# Interface mutations in a nanobody designed against ribosomal protein L17

The target is 50S ribosomal protein L17.

Target sequence: MRHRKNFYKLKRKRSHRKCLLSNLAYNLIKYKIIRTTLIKAKSLRQYLEPILTKSKINTINNIRLVLKYLKNKVIINYLFNKIGPIIKKRNGGYLRIIKTNNRIGDNSKMALIMFVDKIL

Starting nanobody, numbered sequentially along the chain: EVQLVESGGGLVQAGGSLRLSCAASGFDFSSNNMGWYRQAPGKQRVVVASITDNGFTWYSNSVKGRFTISRDNAKNTVYLQMNSLKPEDTAVYYCAKGLGYDAENGVPLYKYWGQGTQVTVSS

In silico complex, binder last:
């Protein structure tokens, strides 16, 4: 009998992590700068950098691939039509993380994550 | 050099409506997120609505469905249409220039404040 406990933990953890990262990515694209914990910022950069690479070339295939990671069609359209052209000359390194003061209360390490290129 | 000038406040009966305006100057308005904060007597200043440069909106739960934020980039003006006003909406309302989004608290970040306009909702 297969060890189902590890499978459910990884699947649920992966699904929950994807939802968290998808929401963080949505807000980063929408607001261009977000404040979050340092760990979440690093995870978001790993998650979003490949998506940003696909956004540089506006094709139906790339849109379909990005749709798997971002849940909002309006933000995907904005990504391909506004952000993609601005970052087009870069090959990776689209996002910068700046460490900030620790959060009061639980002393969590905090960061800002933003686009290297000025989209504003 | 950044200037934000709020107007449109006043005294209104519960259930009534007001439209706030914020005239902005001293920065590239069309490239910036804008928002409205309020501070009720004895309470902390809290964000109630925001609008990004590309028109995405955000509302606090206390005003969602009743307030509508909009912008006119040609006039460098952001608006807050306030409908179905309640006495708990009584506050000084501030216009603000956006900085980003606080993902931990689920609210937009703003750095600059206007002078404010008083809204008073009578029962």
């Amino acid at each position: 009998m297969r060890h189902r406990k590890n499978f459910y933990k990884l699947k649920r953890k992966r699904s929950h992590r994807k939802c968290l990262l998808s929401n963080l990515a949505y807000n980063l694209i929408k607001y261009k700068i977000i404040r979050t914990t340092l760990i979440k910022a690093k995870s978001l950069r790993q998650y979003l950098e490949p998506i940003l690479t696909k956004s540089k070339i506006n094709t139906i295939n790339n849109i379909r691939l990005v749709l798997k990671y971002l849940k909002n069609k309006v933000i995907i359209n904005y990504l391909f039509n506004k952000i993609g052209p601005i970052i087009k000359k870069r090959n990776g390194g689209y996002l910068r993380i700046i460490k900030t003061n620790n959060r009061i209360g639980d002393n969590s390490k905090m960061a800002l994550i933003m686009f290297v290129d000025k989209i504003l | 050099e950044v200037q934000l000038v709020e107007s449109g406040g006043g005294l209104v009966q519960a259930g009534g409506s007001l439209r706030l305006s914020c005239a902005a100057s001293g920065f590239d308005f069309s490239s910036n997120n804008m928002g409205w904060y309020r501070q009720a007597p004895g309470k902390q200043r809290v964000v109630v609505a925001s609008i990004t440069d590309n028109g995405f909106t955000w509302y606090s739960n206390s005003v969602k469905g009743r307030f509508t934020i909009s912008r006119d980039n040609a006039k460098n003006t952001v608006y807050l249409q306030m409908n179905s006003l309640k006495p708990e909406d009584t506050a000084v309302y501030y216009c603000a220039k956006g900085l980003g989004y606080d993902a931990e608290n689920g609210v937009p970040l703003y750095k600059y404040w206007g002078q404010g306009t008083q809204v008073t909702v009578s029962s």

All structures and binding changes described here are computational predictions, not measurements.

## CDR3 and the target strand around Arg35

The first variant, Ala103Gly in CDR3, is predicted to bind far worse than the starting nanobody, which remains the baseline. Ala103 forms a backbone-to-backbone hydrogen bond with target Arg35, and with glycine the complex cannot be modelled reliably. Glycine could make the same bond, so its flexibility may be what unsettles the pairing.

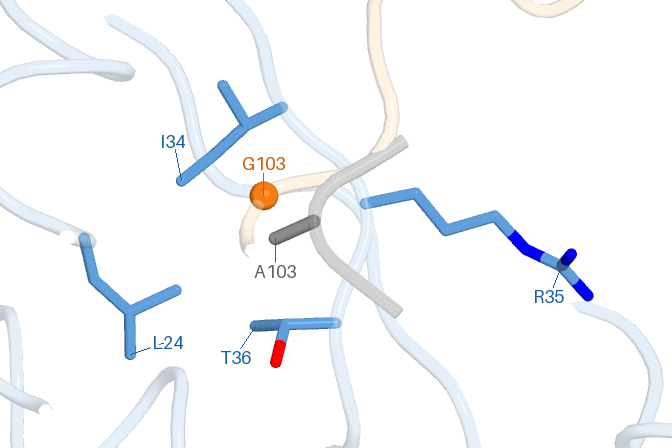
Ala103Gly, with the old side chain in gray, the new in orange, and target Leu24, Ile34, Arg35 and Thr36 in blue. Here and below, any dashes link polar atoms that lie close in one sampled model; some don't hold up in repeat predictions, and the text doesn't count them.

Combining Asn54Gly, Gly100Val and Pro108Asp gives much lower predicted affinity. In the baseline, Asn54 of CDR2 rests against target Tyr78, while in CDR3 Gly100 grazes target Tyr31 and Ile33 and Pro108 lies against that same Tyr31. The variant has no dependable binding geometry, and the loss cannot be assigned to one mutation.

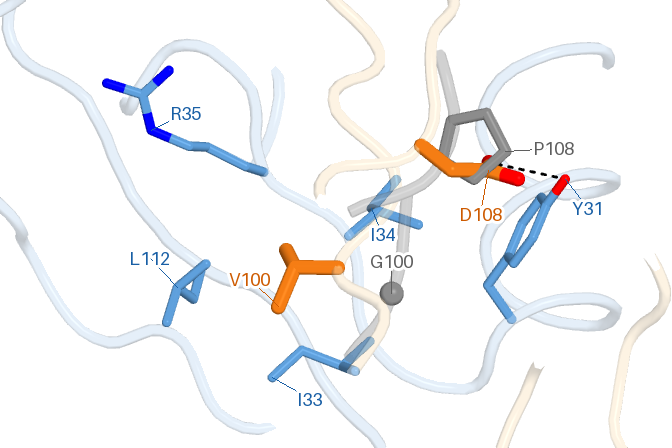
Gly100Val and Pro108Asp near target Tyr31, Ile33 and Arg35.

Leu109Gln in CDR3 underperforms the baseline in silico. Leucine packs against target Arg35, whereas glutamine hardly reaches it. A nonpolar side chain probably suits the aliphatic stem of the arginine better than an amide does.

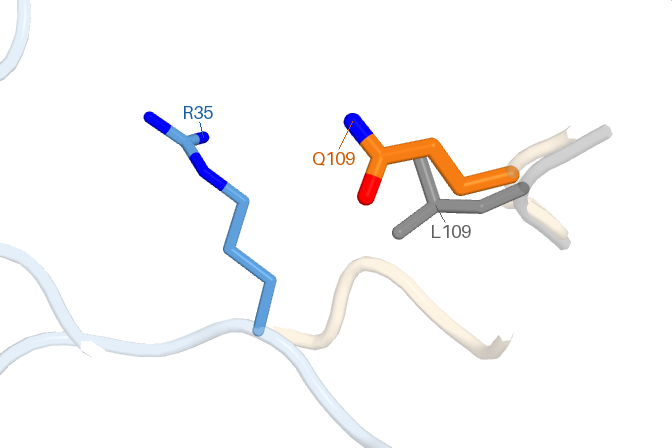
Leu109Gln beside target Arg35.

## CDR1 and CDR2 near target Lys32

Asp53Ser in CDR2 is predicted to bind better and becomes the baseline. The aspartate's salt bridge to target Lys32 gives way to marginal contact with target Lys32 and Leu120, while binder Asp28 gains a salt bridge to target Lys118. The smaller residue may let the neighboring loops settle more favorably.

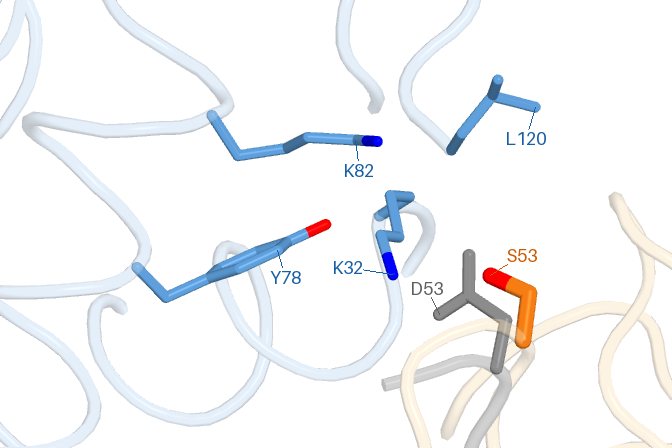
Asp53Ser with target Lys32, Tyr78, Lys82 and Leu120.

With Ser31Trp in CDR1, predicted affinity is essentially unchanged, and serine is retained. Serine only skims target Lys118 and Leu120. Tryptophan packs against both and adds hydrogen bonds to target Lys32 and the backbone of target Ile119. The contacts do not explain why this brings no benefit.

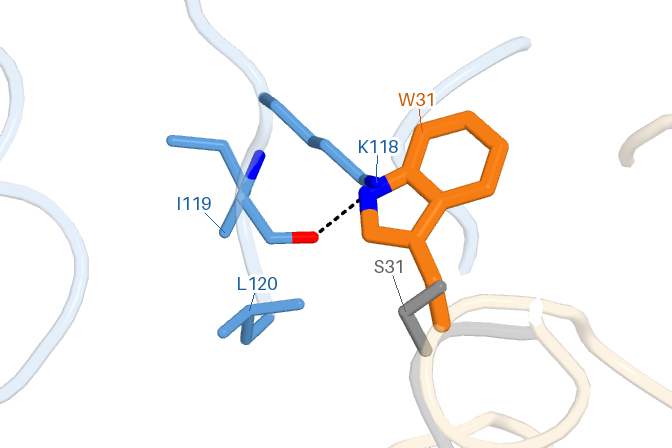
Ser31Trp alongside target Lys118, Ile119 and Leu120.

Ser53Met is predicted to bind worse. Methionine touches target Lys32 and Leu120 as lightly as serine does, and the bridge between binder Asp28 and target Lys118 disappears. Given the aspartate result, this suggests a preference for a small side chain at position 53.

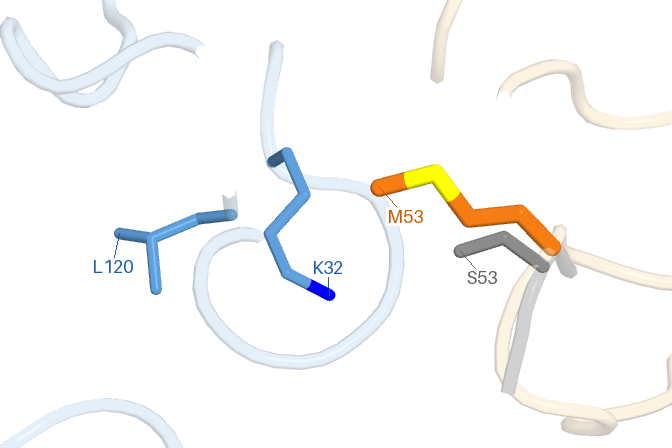
Ser53Met near target Lys32 and Leu120.

Asn54Tyr performs about as well as the baseline in silico and is not adopted. Tyrosine keeps the packing against target Tyr78 and extends it to target Lys82, and the backbone of binder Thr57 gains a hydrogen bond to target Lys30. Extra aromatic bulk seems to be tolerated here without adding much.

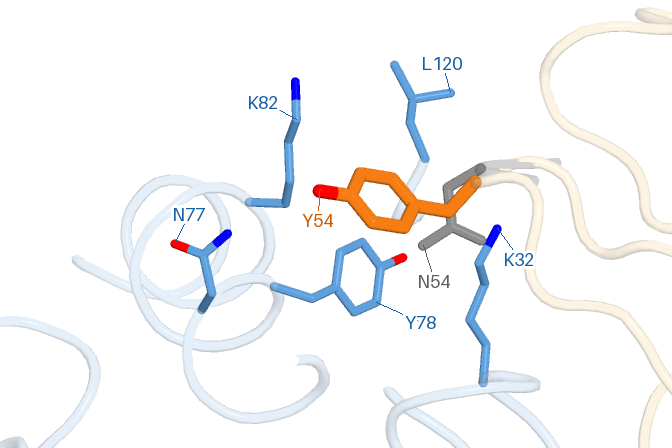
Asn54Tyr with target Lys32, Tyr78 and Lys82.

## The loops surrounding target Tyr31

Predicted affinity is far lower for Tyr101Ser in CDR3. Tyr101 nestles against target Asn27, Tyr31 and Ile34, and its backbone pairs with those of target Ile33 and Arg35. Serine yields no trustworthy placement of the nanobody, suggesting that the ring holds the loop in position for this pairing.

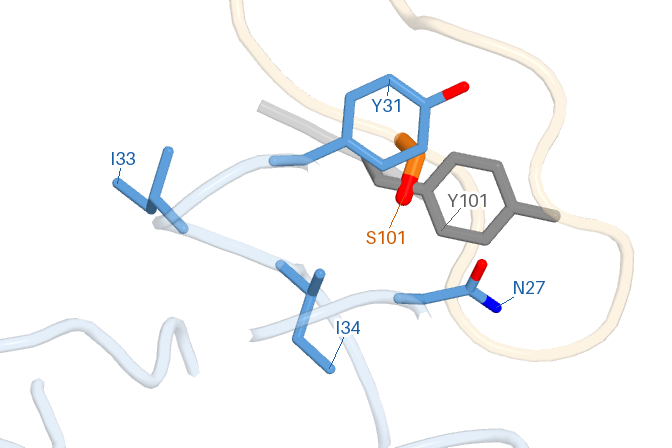
Tyr101Ser among target Asn27, Tyr31, Ile33 and Ile34.

The CDR2 variant Thr52Gln underperforms in silico. Threonine sits against target Tyr31, whereas glutamine merely brushes target Lys30 and Tyr31. Binder Phe56 also loses its packing against target Lys30 and Ile75, so the longer side chain may displace the loop.

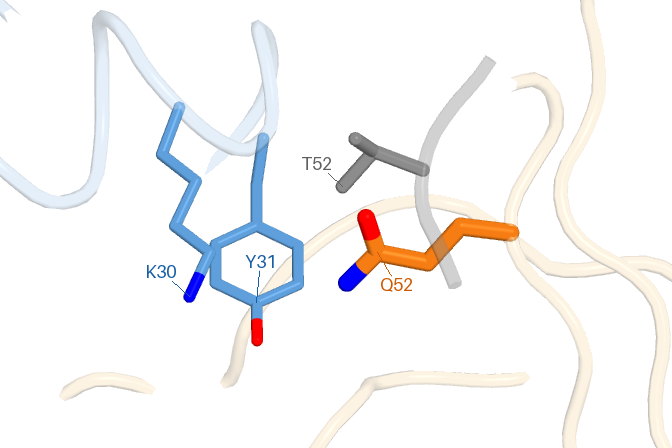
Thr52Gln beside target Lys30 and Tyr31.

A variant carrying Asn33Met in CDR1 with Gly100Arg and Leu109Gln is predicted to bind much worse. Faint contacts become closer ones: Met33 meets target Tyr31, and Arg100 meets target Ile33, Arg35 and Leu112. Gln109 again gives up the packing against target Arg35. That mutation is unfavorable alone, and placing two arginines together may add repulsion, but the contributions are not separated.

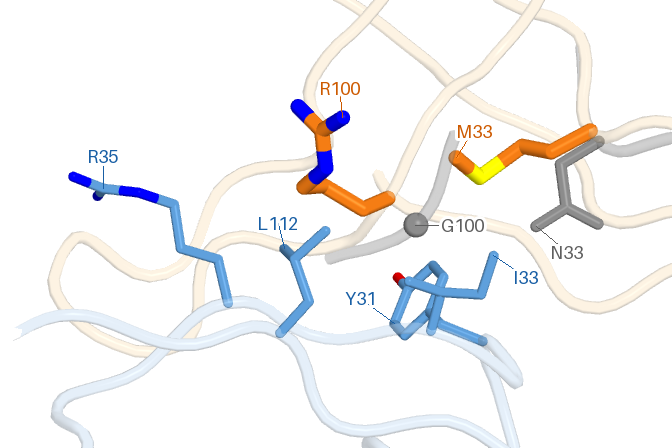
Gly100Arg and Asn33Met with target Tyr31, Ile33, Arg35 and Leu112.

Together, Asn54Asp, Leu99Ser and Tyr101Phe outperform the baseline in silico, and all three are carried forward. Asp54 still rests against target Tyr78, now hydrogen bonds to it, and forms salt bridges with target Lys32 and Lys82. CDR3 residue 99 grazes target Ile33 both before and after. Phe101 preserves the backbone pairing and the packing against target Asn27 and Tyr31, though not Ile34.

Elsewhere, binder Asp28 loses its bridge to target Lys118, and binder Phe56 no longer packs against target Val74. A carboxylate between two lysines plausibly outweighs these losses, although no variant isolates it.

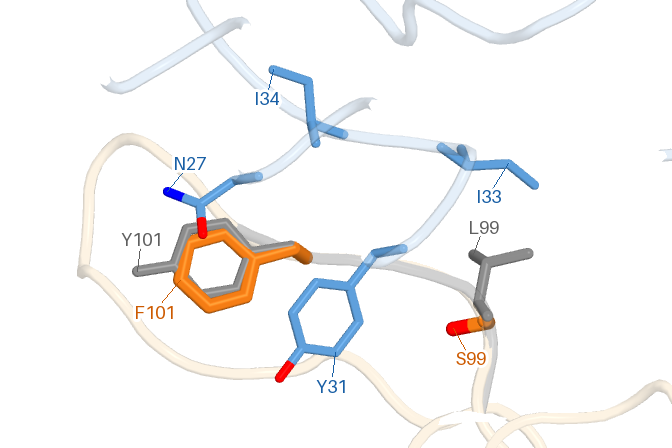
Tyr101Phe and Leu99Ser near target Asn27, Tyr31, Ile33 and Ile34.

## CDR2 facing target Lys30 and Tyr78

Thr57Asp leaves predicted affinity about the same and is not kept. Threonine lies just within reach of target Lys30, and aspartate makes no persistent target contact. A nearby lysine is evidently not enough to ensure a salt bridge.

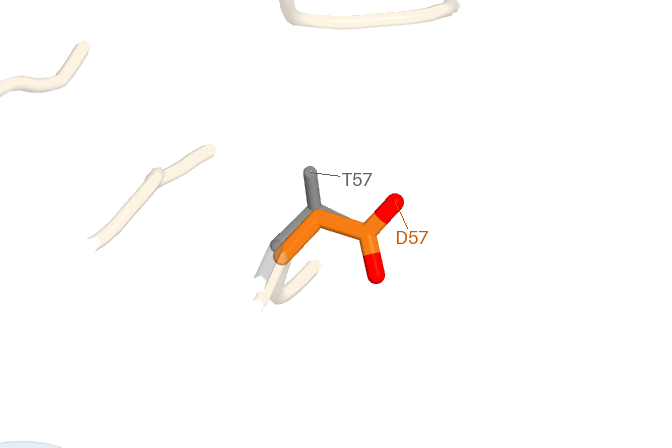
Thr57Asp, with no target residue close enough to be drawn.

Thr52Val, Asp54Tyr and Gly100Phe in combination underperform by a wide margin in silico. Val52 maintains contact with target Tyr31. Tyr54 trades both salt bridges for hydrogen bonds to the backbone of target Ile29 and Lys30, and packs against target Lys30, Lys32 and Tyr78. Phe100 presses against target Ile33, Arg35 and Leu112, where glycine makes little contact.

Binder Ser53, Phe56 and Thr57 gain contacts, but Phe56 loses its packing against target Tyr78, as does binder Leu109 against target Arg35. Lost charge pairing and crowding at position 100 are both plausible causes.

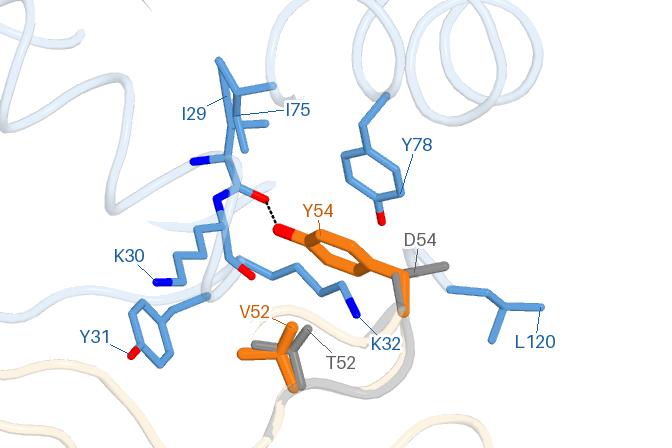
Asp54Tyr and Thr52Val with target Ile29, Lys30, Tyr31, Lys32 and Tyr78.

## CDR3 and the base of CDR2

Predicted affinity is higher with Tyr110Phe, which joins the baseline. Neither ring at this CDR3 position is in sustained contact with the target, so contacts do not account for the gain. Removing the hydroxyl might influence the loop's conformation.

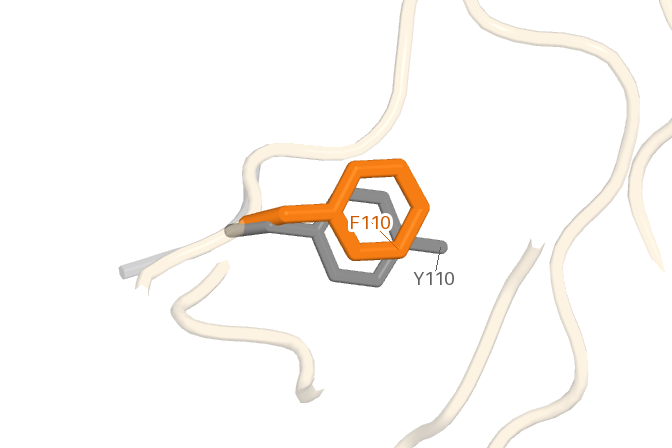
Tyr110Phe, with no target residue near enough to appear.

Ser50Thr in CDR2 is predicted to bind far worse. Both residues hydrogen bond to target Tyr31, and the backbone of binder Thr57 gains a bond to target Lys30. These contacts leave the loss unexplained, though the added methyl group may fit poorly at the base of the loop.

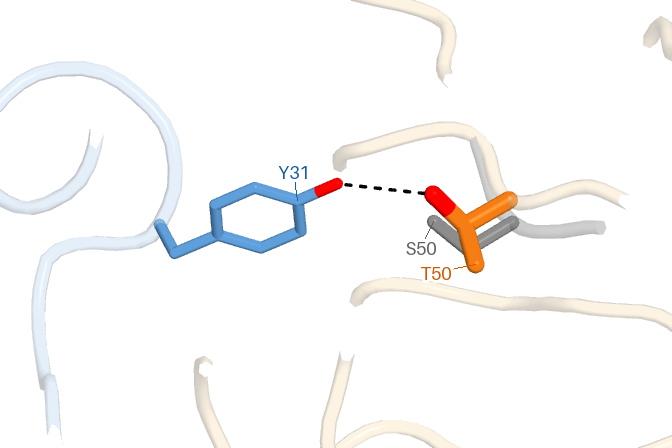
Ser50Thr beside target Tyr31.

Ala103Val gives lower predicted affinity. Valine retains the backbone bond to target Arg35 and adds packing against target Leu24, Asn27 and Ile34. However, target Tyr31 loses both its hydrogen bond with binder Ser50 and its packing with binder Pro108, suggesting that the branched side chain shifts the interface.

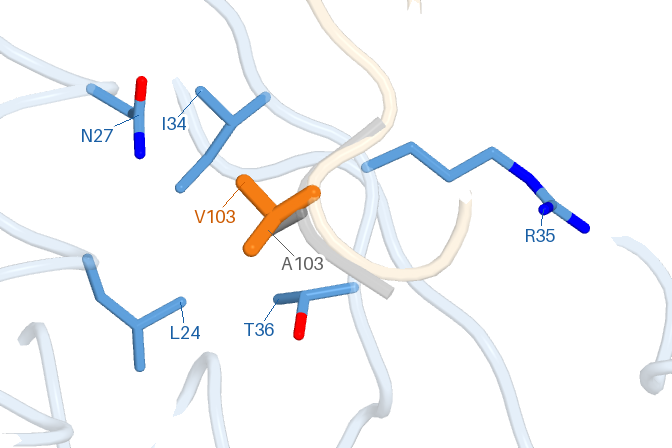
Ala103Val among target Leu24, Asn27, Ile34 and Arg35.

## The complete interface

The best design carries Asp53Ser, Asn54Asp, Leu99Ser, Tyr101Phe and Tyr110Phe, and is predicted with confidence to form the complex. Its computed affinity is far higher than that of the starting nanobody.

Final sequence: EVQLVESGGGLVQAGGSLRLSCAASGFDFSSNNMGWYRQAPGKQRVVVASITSDGFTWYSNSVKGRFTISRDNAKNTVYLQMNSLKPEDTAVYYCAKGSGFDAENGVPLFKYWGQGTQVTVSS

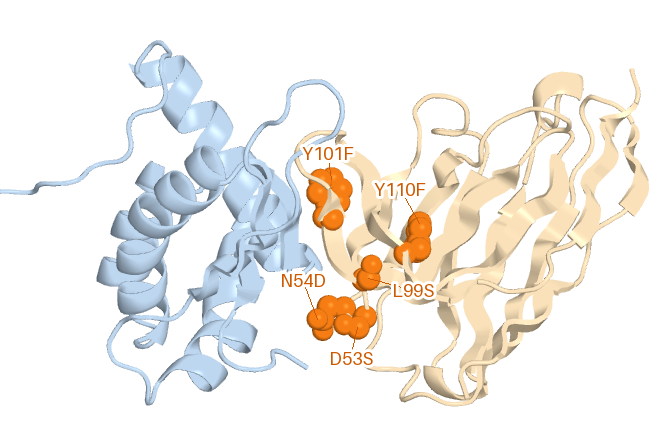
The final complex, with the target in pale blue, the binder in pale orange and the mutated side chains as orange spheres.

The predictions favor a CDR3 whose backbone pairs with target Ile33 and Arg35, supported by an aromatic ring at binder position 101 and alanine at 103. Binder Glu104, which is never varied, adds salt bridges to target Lys40 and Arg103. Target Tyr31 is surrounded by binder Ser50, Thr52, Phe101 and Pro108, while binder Phe56 covers target Lys30, Ile75 and Tyr78. Also favored in the binder are a small residue at 53, leucine over glutamine at 109, and phenylalanine over tyrosine at 110. An acidic residue at 54, facing target Lys32 and Lys82, probably helps, although that evidence comes from combined mutations.

The predictions argue against removing the ring at binder position 101, placing glycine or valine at 103, and enlarging residues 50, 52 or 53. Glycine is the safer choice at 100, since every combination that replaces it underperforms heavily in silico. Added contacts alone are a poor guide on this surface, especially when they cost existing ones around target Tyr31 and Arg35.